# Fitting a minibinder to a transcriptional regulatory protein

The target is a transcriptional regulatory protein, or one domain of it: MQPKSPSILECPVGRAVETVGEWWSILILRDAFQGATKFDEFSQNLGIAPNILSRRLAHLTASGMFVRRRYSERPPRYEYVLTDKARDFFPVVAALLAWGNRHLAPKGESILLASRADRRPFDPVVVDAADMQPITLDNAVIIAGPRASRGMRKRLASLKAMNPAIAPAGD

The starting design is a 64-residue helical minibinder: KFSKAEEDALTEAEDILGMAYDRNGSPKSLKEARKEIREGLKDYQSEYGKFDPKLIEKIEELME

Folding the sequences together gives this model.
């Protein structure tokens, strides 16, 4: 996906899409979180053409998600090692897994994310770190941040005027 | 020394080449890897213009 305007690049979701918005990118990160580091592991697991895989890995590396590291000289071979920035993306993949299991698993879950300690399946949810309460469409609103441009403030004000917060009950 | 497009092409060639050997370092699909690398070079140069001959030579030497 290509940005259409500067306001998309100002949006933090838009910036995240620049990093991981291509379908292969999230699947590469999924496999990296499961321990894949080597080019041929990604290639075999995903069935992706090698030139496409190389270009996605190069993009993720340039975006700070991997460090490319040589582990063999003859022949030269490289692995892609997750950065701390990439590790911080894992909860997004966990949320995708949870959503996919809830809505896209007509025959039941084939894969579960579970506690390492006791194998209890997690039910991943997004919470506010301040009070650990779920963030939902019903209790959240988007507001201008301290670095918002005048154009972004204008856009957000316009959206609020047209779309008041959704109330879940009594509507 | 090399442009971003040239560095990306080198990276792609190295990734594809590394896949062409088994875990013991013996070739298993080197002919196909060479073909794929040369096709990729043609595609890159079609999009970004002719590459520095030193880069082309470097990639050819990797495939030897």
């Amino acid at each position: 996906m290509q940005p259409k305007s500067p306001s998309i690049l100002e949006c933090p979701v838009g910036r995240a899409v620049e990093t991981v918005g291509e379908w292969w990118s999230i699947l590469i990160l999924r496999d990296a979180f499961q321990g894949a580091t080597k080019f041929d592991e990604f290639s075999q697991n995903l069935g992706i053409a090698p030139n496409i895989l190389s270009r996605r890995l190069a993009h993720l590396t340039a975006s700070g998600m991997f460090v490319r590291r040589r582990y063999s000289e003859r022949p030269p071979r490289y692995e892609y090692v997750l950065t701390d920035k990439a590790r911080d993306f894992f909860p997004v993949v966990a949320a995708l897994l949870a959503w996919g299991n809830r809505h896209l698993a007509p025959k039941g879950e084939s894969i579960l994310l579970a506690s390492r300690a006791d194998r209890r399946p997690f039910d991943p949810v997004v919470v506010d770190a301040a009070d650990m309460q779920p963030i939902t469409l019903d209790n959240a609103v988007i507001i201008a941040g301290p670095r918002a441009s005048r154009g972004m403030r204008k856009r957000l004000a316009s959206l609020k005027a047209m779309n008041p917060a959704i109330a879940p009950a009594g509507d | 020394k090399f442009s971003k497009a040239e560095e990306d092409a080198l990276t792609e060639a190295e990734d594809i080449l590394g896949m062409a050997y088994d875990r013991n370092g013996s070739p298993k699909s080197l002919k196909e890897a060479r073909k794929e690398i040369r096709e990729g070079l043609k595609d890159y140069q079609s999009e970004y213009g002719k590459f520095d001959p030193k880069l082309i030579e470097k990639i050819e030497e990797l495939m030897e």

The binder's first helix lies across a mixed target surface, with aromatic rings at Phe39, Tyr78 and Tyr80 and small nonpolar patches at Pro50 and Pro75. The target's Arg55, Arg68 and Arg77 supply positive charge, and its Asp40 negative charge.

All structures and binding outcomes here are a model's predictions, not measurements. Each trial makes one swap in the running best and is judged against it.

## The middle of the first helix

What does Asp15Met do? It makes the modelled interaction far weaker, and the starting design stays. The aspartate forms a salt bridge with target Arg68 and hydrogen bonds with Ser54 and Tyr80, while resting against Phe39. Methionine cannot replace that polar network, which may be why the variant cannot be placed reliably.

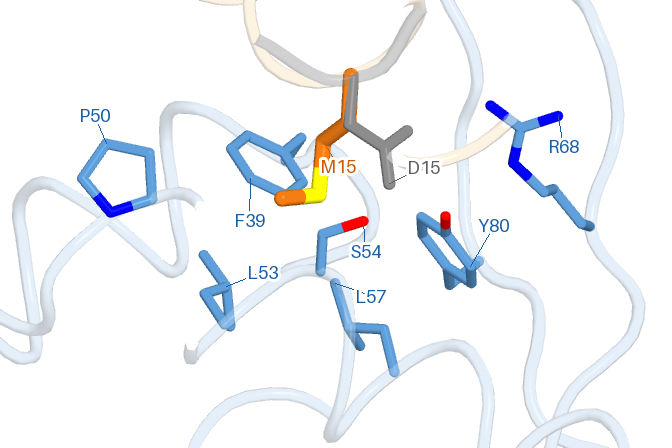
Asp15Met is overlaid on the earlier pose near target Phe39, Ser54, Arg68 and Tyr80, with the old side chain gray, the new one orange and target residues blue. Dashes in these pictures mark polar contacts in a single prediction; only those that persist from model to model count as bonds in the text.

How does Ile16Glu fare next door? Predicted binding falls sharply, and the swap is dropped. Isoleucine sits against target Pro50, whereas the glutamate variant has no dependable docking position. Pressing a charge against a nonpolar ring is probably costly.

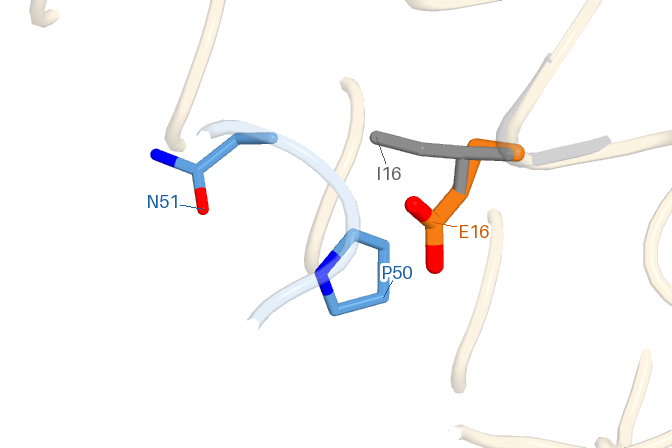
Ile16Glu is overlaid on the earlier pose beside target Pro50 and Asn51.

## The target's loop and the binder's second helix

What about Tyr21Leu, farther along the first helix? This variant is expected to be a stronger binder and becomes the running best. Tyrosine touches target Pro75, while leucine touches Arg77 as well. Its smaller, branched side chain may fit better between the proline ring and arginine's hydrocarbon stem.

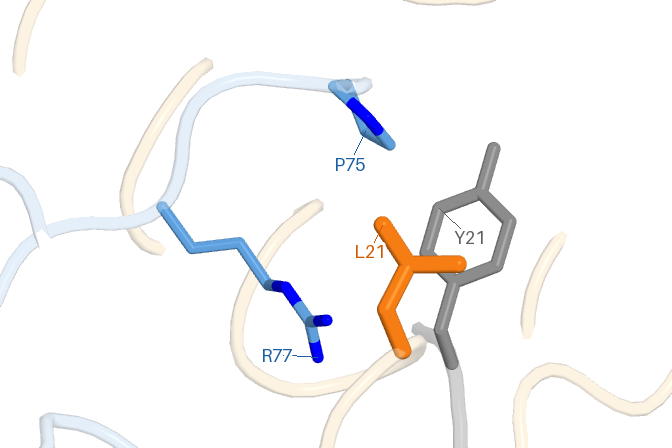
Tyr21Leu is shown with target Pro75 and Arg77.

Does reversing a second-helix charge with Lys31Glu matter? The modelled interaction hardly changes, so lysine stays. Neither side chain makes lasting contact with the target.

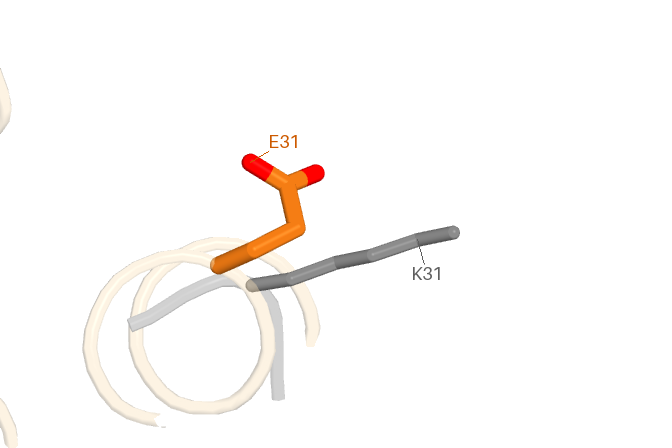
Lys31Glu is shown with no target residue close enough to draw.

## Early turns of the first helix

What happens with Glu12Phe? The modelled interaction gets stronger, and the swap is kept. Both side chains lie against target Asn51 and Ser54, but the ring may cover them more fully. Glu12's initial salt bridge to target Arg55 is already absent before this swap. Elsewhere, binder Ile16 gains contact with target Phe39, while binder Asp15 loses its hydrogen bond to Ser54.

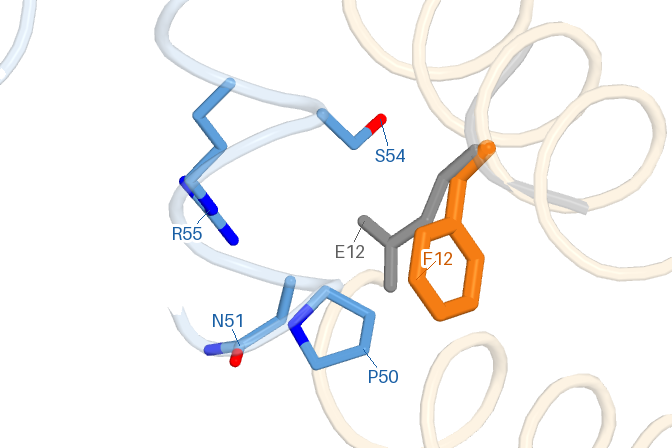
Glu12Phe appears among target Pro50, Asn51, Ser54 and Arg55.

How does Lys4Arg play out near the helix's start? Predicted binding weakens, so lysine remains. Lysine has no steady partner, whereas arginine grazes target Ala58, His59 and Ala62, and binder Tyr44 picks up target Arg55. These added contacts do not explain the decline.

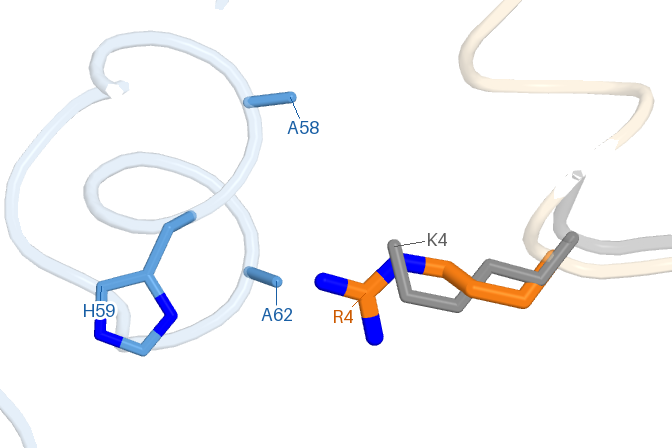
Lys4Arg is drawn beside target Ala58, His59 and Ala62.

What comes of trimming a side chain with Thr11Ala? The result is a stronger predicted binder, which takes over as running best. Threonine leans on target Arg68, while alanine only brushes it, and binder Tyr44 regains target Arg55. Alanine's preference for helices may help, or threonine's branched shape may be awkward here.

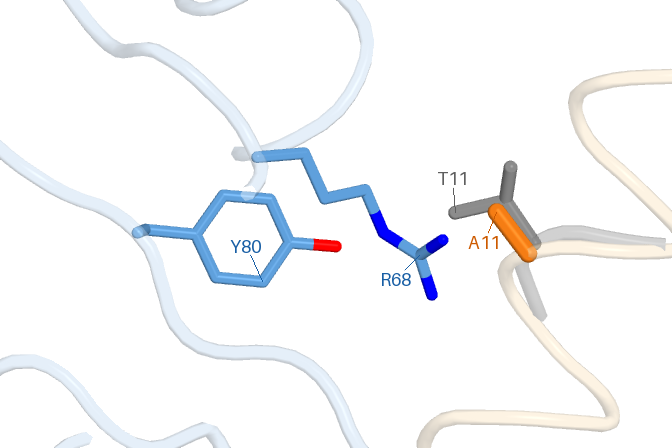
Thr11Ala is shown near target Arg68 and Tyr80.

## The third helix

Does Lys58Glu make a difference? Expected binding stays about level, and the swap is set aside. As at binder position 31, neither charge has a steady target partner.

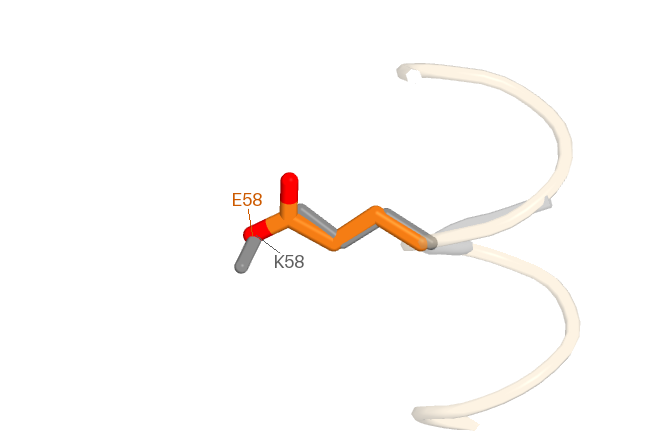
Lys58Glu appears with no target residue in drawing range.

## Along the first helix's binding face

What if position 11 grows, with Ala11Phe? The modelled interaction is much the same, so alanine stays. Phenylalanine makes fuller contact with target Arg68, but binder Ile16 and Glu36 lose target Pro50, perhaps offsetting it. Small size alone therefore seems not to explain alanine's advantage over threonine.

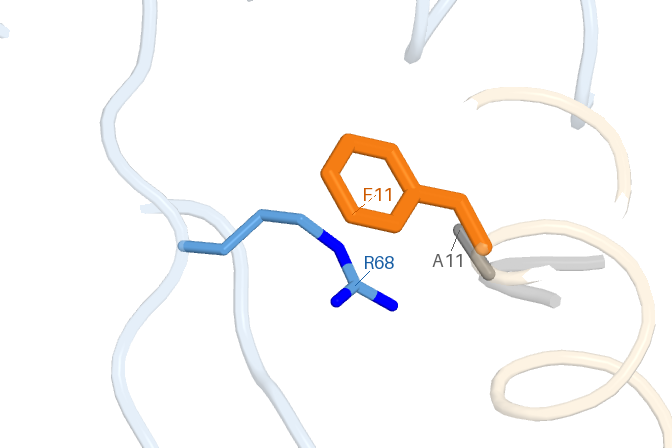
Ala11Phe is drawn with target Arg68.

And Asp8Tyr, one turn earlier? This is expected to be a far weaker binder and is discarded. Aspartate skims target Ser54 and Ala58, while tyrosine settles against Ala58. The contacts leave the large drop unexplained, though added bulk or lost negative charge near an arginine-rich surface could contribute.

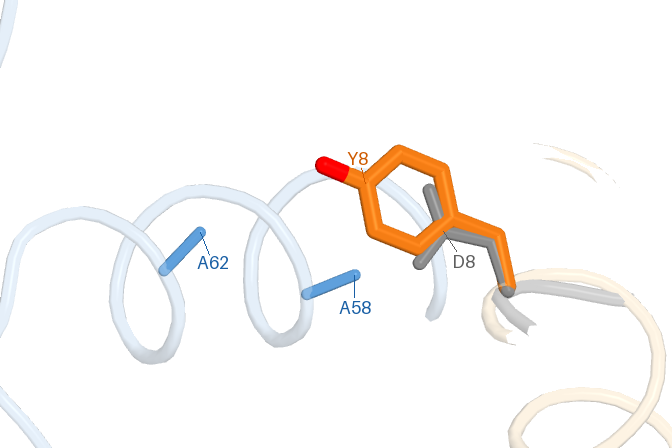
Asp8Tyr is shown beside target Ala58 and Ala62.

What does restoring glutamate with Phe12Glu do? The modelled interaction gets weaker, so phenylalanine is retained. Target Asn51 and Ser54 remain in contact, but binder Ile16 loses target Phe39. This mirrors the forward swap, suggesting that the ring helps seat the neighbouring helical turn.

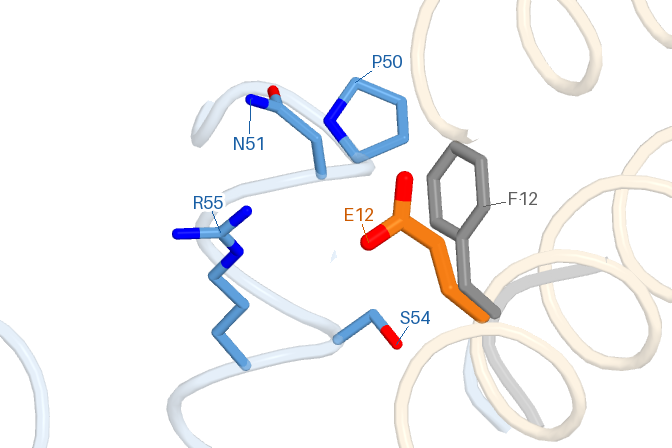
Phe12Glu appears with target Pro50, Asn51, Ser54 and Arg55.

How does the helix's far end respond to Arg23Gly? Predicted binding declines, and arginine stays. It forms a salt bridge with target Asp40, whereas glycine makes no lasting contact. Losing that pairing is the likely cause, and glycine may also loosen the helix.

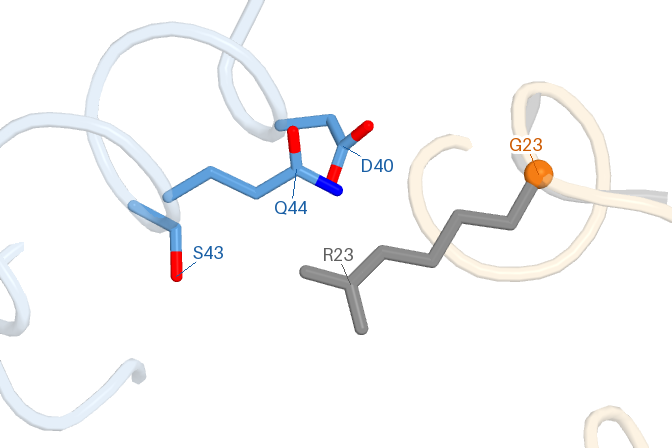
Arg23Gly is drawn near target Asp40, Ser43 and Gln44.

What follows from lengthening an acid with Asp15Glu? The modelled interaction becomes much weaker, and aspartate is kept. Glutamate still touches target Phe39 and hydrogen-bonds to Tyr80, and it reaches Tyr78 too. However, binder positions 14 and 15 both lose their salt bridges to target Arg68, which pairs with binder Asp8 instead. Binder Leu17 and Leu21 also let go of target Pro75 and Arg77, respectively. One extra methylene seems enough to disturb the fit along the helix.

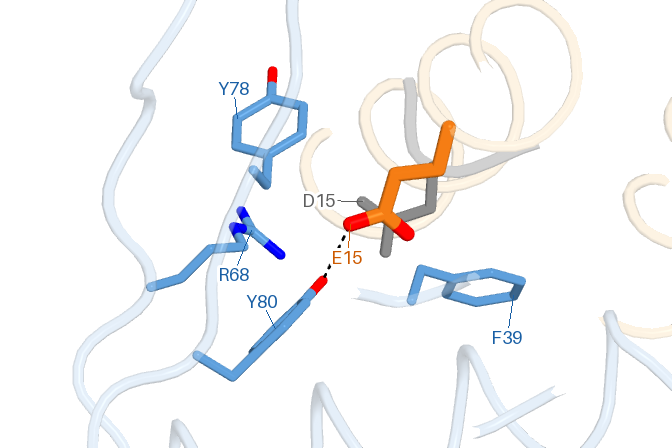
Asp15Glu is shown among target Phe39, Arg68, Tyr78 and Tyr80.

## Around the target's Arg55, Pro50 and Tyr78

What is the effect of Glu47Tyr on the second helix? Expected binding drops steeply, leaving the running best unchanged. Glutamate pairs with target Arg55, while tyrosine finds no steady partner, and binder Tyr44 loses Arg55 too. The salt bridge may hold that arginine where Tyr44 can meet it.

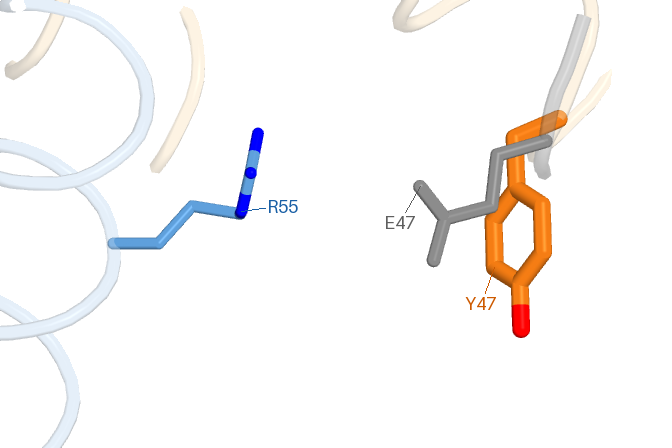
Glu47Tyr is drawn with target Arg55.

Back on the first helix, how does Met19Tyr turn out? It gives a far weaker predicted binder and is not adopted. Methionine nestles among target Phe39, Asp40 and Pro50, but no trustworthy bound arrangement emerges with tyrosine. A rigid ring probably cannot follow the space that a flexible chain fills.

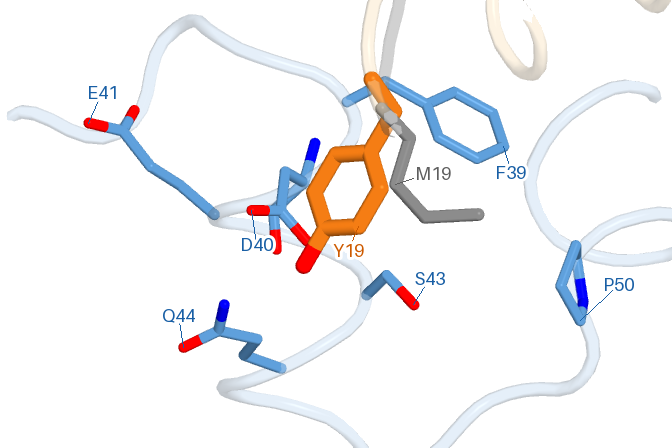
Met19Tyr is overlaid on the earlier pose near target Phe39, Asp40 and Pro50.

Where does Glu14Tyr lead? Modelled binding is essentially unchanged, so glutamate remains. Tyrosine keeps contact with target Tyr78 and trades the Arg68 salt bridge for contact with Pro76. Meanwhile, binder Leu17 and Leu62 lose target Pro75 and Pro76, respectively. The new packing may roughly repay those losses.

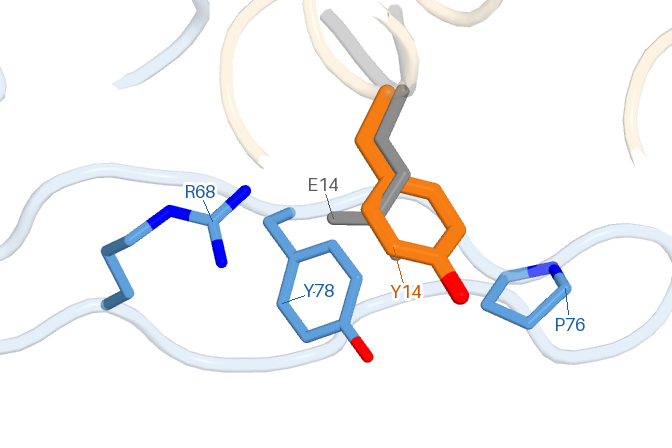
Glu14Tyr appears beside target Arg68, Pro76 and Tyr78.

What does Glu36Met bring to the second helix? The modelled interaction strengthens, and the swap is carried forward. Both side chains rest on target Pro50, and binder Ile16 loses its own contact there. The gain plausibly comes from giving the proline ring a nonpolar partner in place of a charged one.

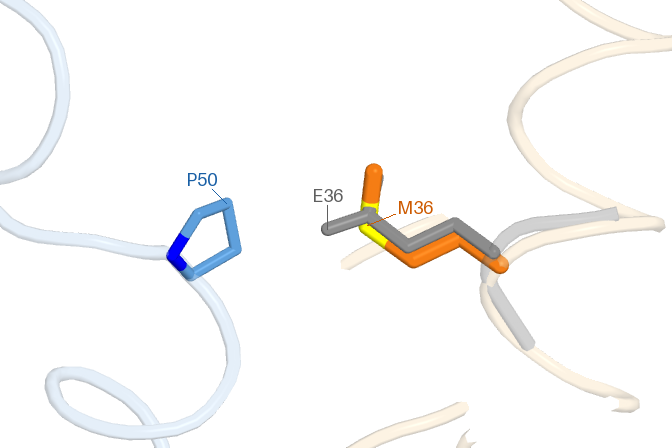
Glu36Met is shown with target Pro50.

## The whole interface

The overall best design carries Thr11Ala/Glu12Phe/Tyr21Leu/Glu36Met. Its interface is confidently modelled, and it is expected to bind far more strongly than the starting design.

Its sequence is: KFSKAEEDALAFAEDILGMALDRNGSPKSLKEARKMIREGLKDYQSEYGKFDPKLIEKIEELME

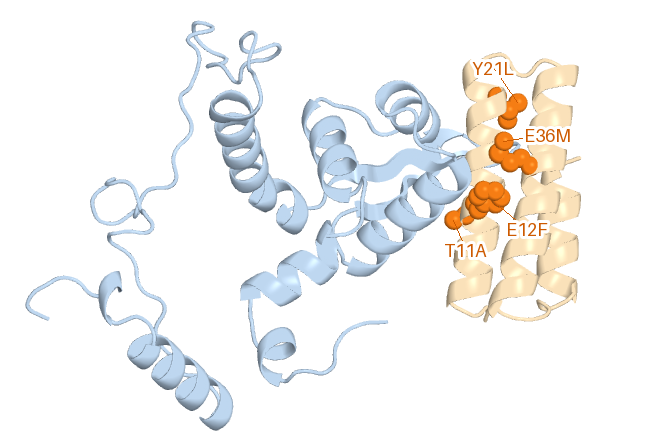
The final complex shows the target in pale blue and the binder in pale orange, with side chains that differ from the start as orange spheres.

The predictions favor a first helix anchored by aspartate at position 15, facing target Arg68 and Tyr80, with nonpolar Ile16 and flexible Met19 beside target Phe39. Around that core, they prefer hydrophobic side chains: Phe12 over target Asn51 and Ser54, Leu21 against target Pro75 and Arg77, and Met36 on target Pro50. They also favor keeping complementary charges, with binder Glu47 meeting target Arg55 and binder Arg23 meeting target Asp40.

The binder has more freedom elsewhere. Alanine and phenylalanine fare alike at position 11, as do glutamate and tyrosine at 14, and either charge at 31 and 58. For predicted binding, the main things to avoid are lengthening or neutralizing Asp15, putting an acid at 16, and placing tyrosine at 8, 19 or 47. Glycine at 23 and arginine at 4 carry smaller but clear costs.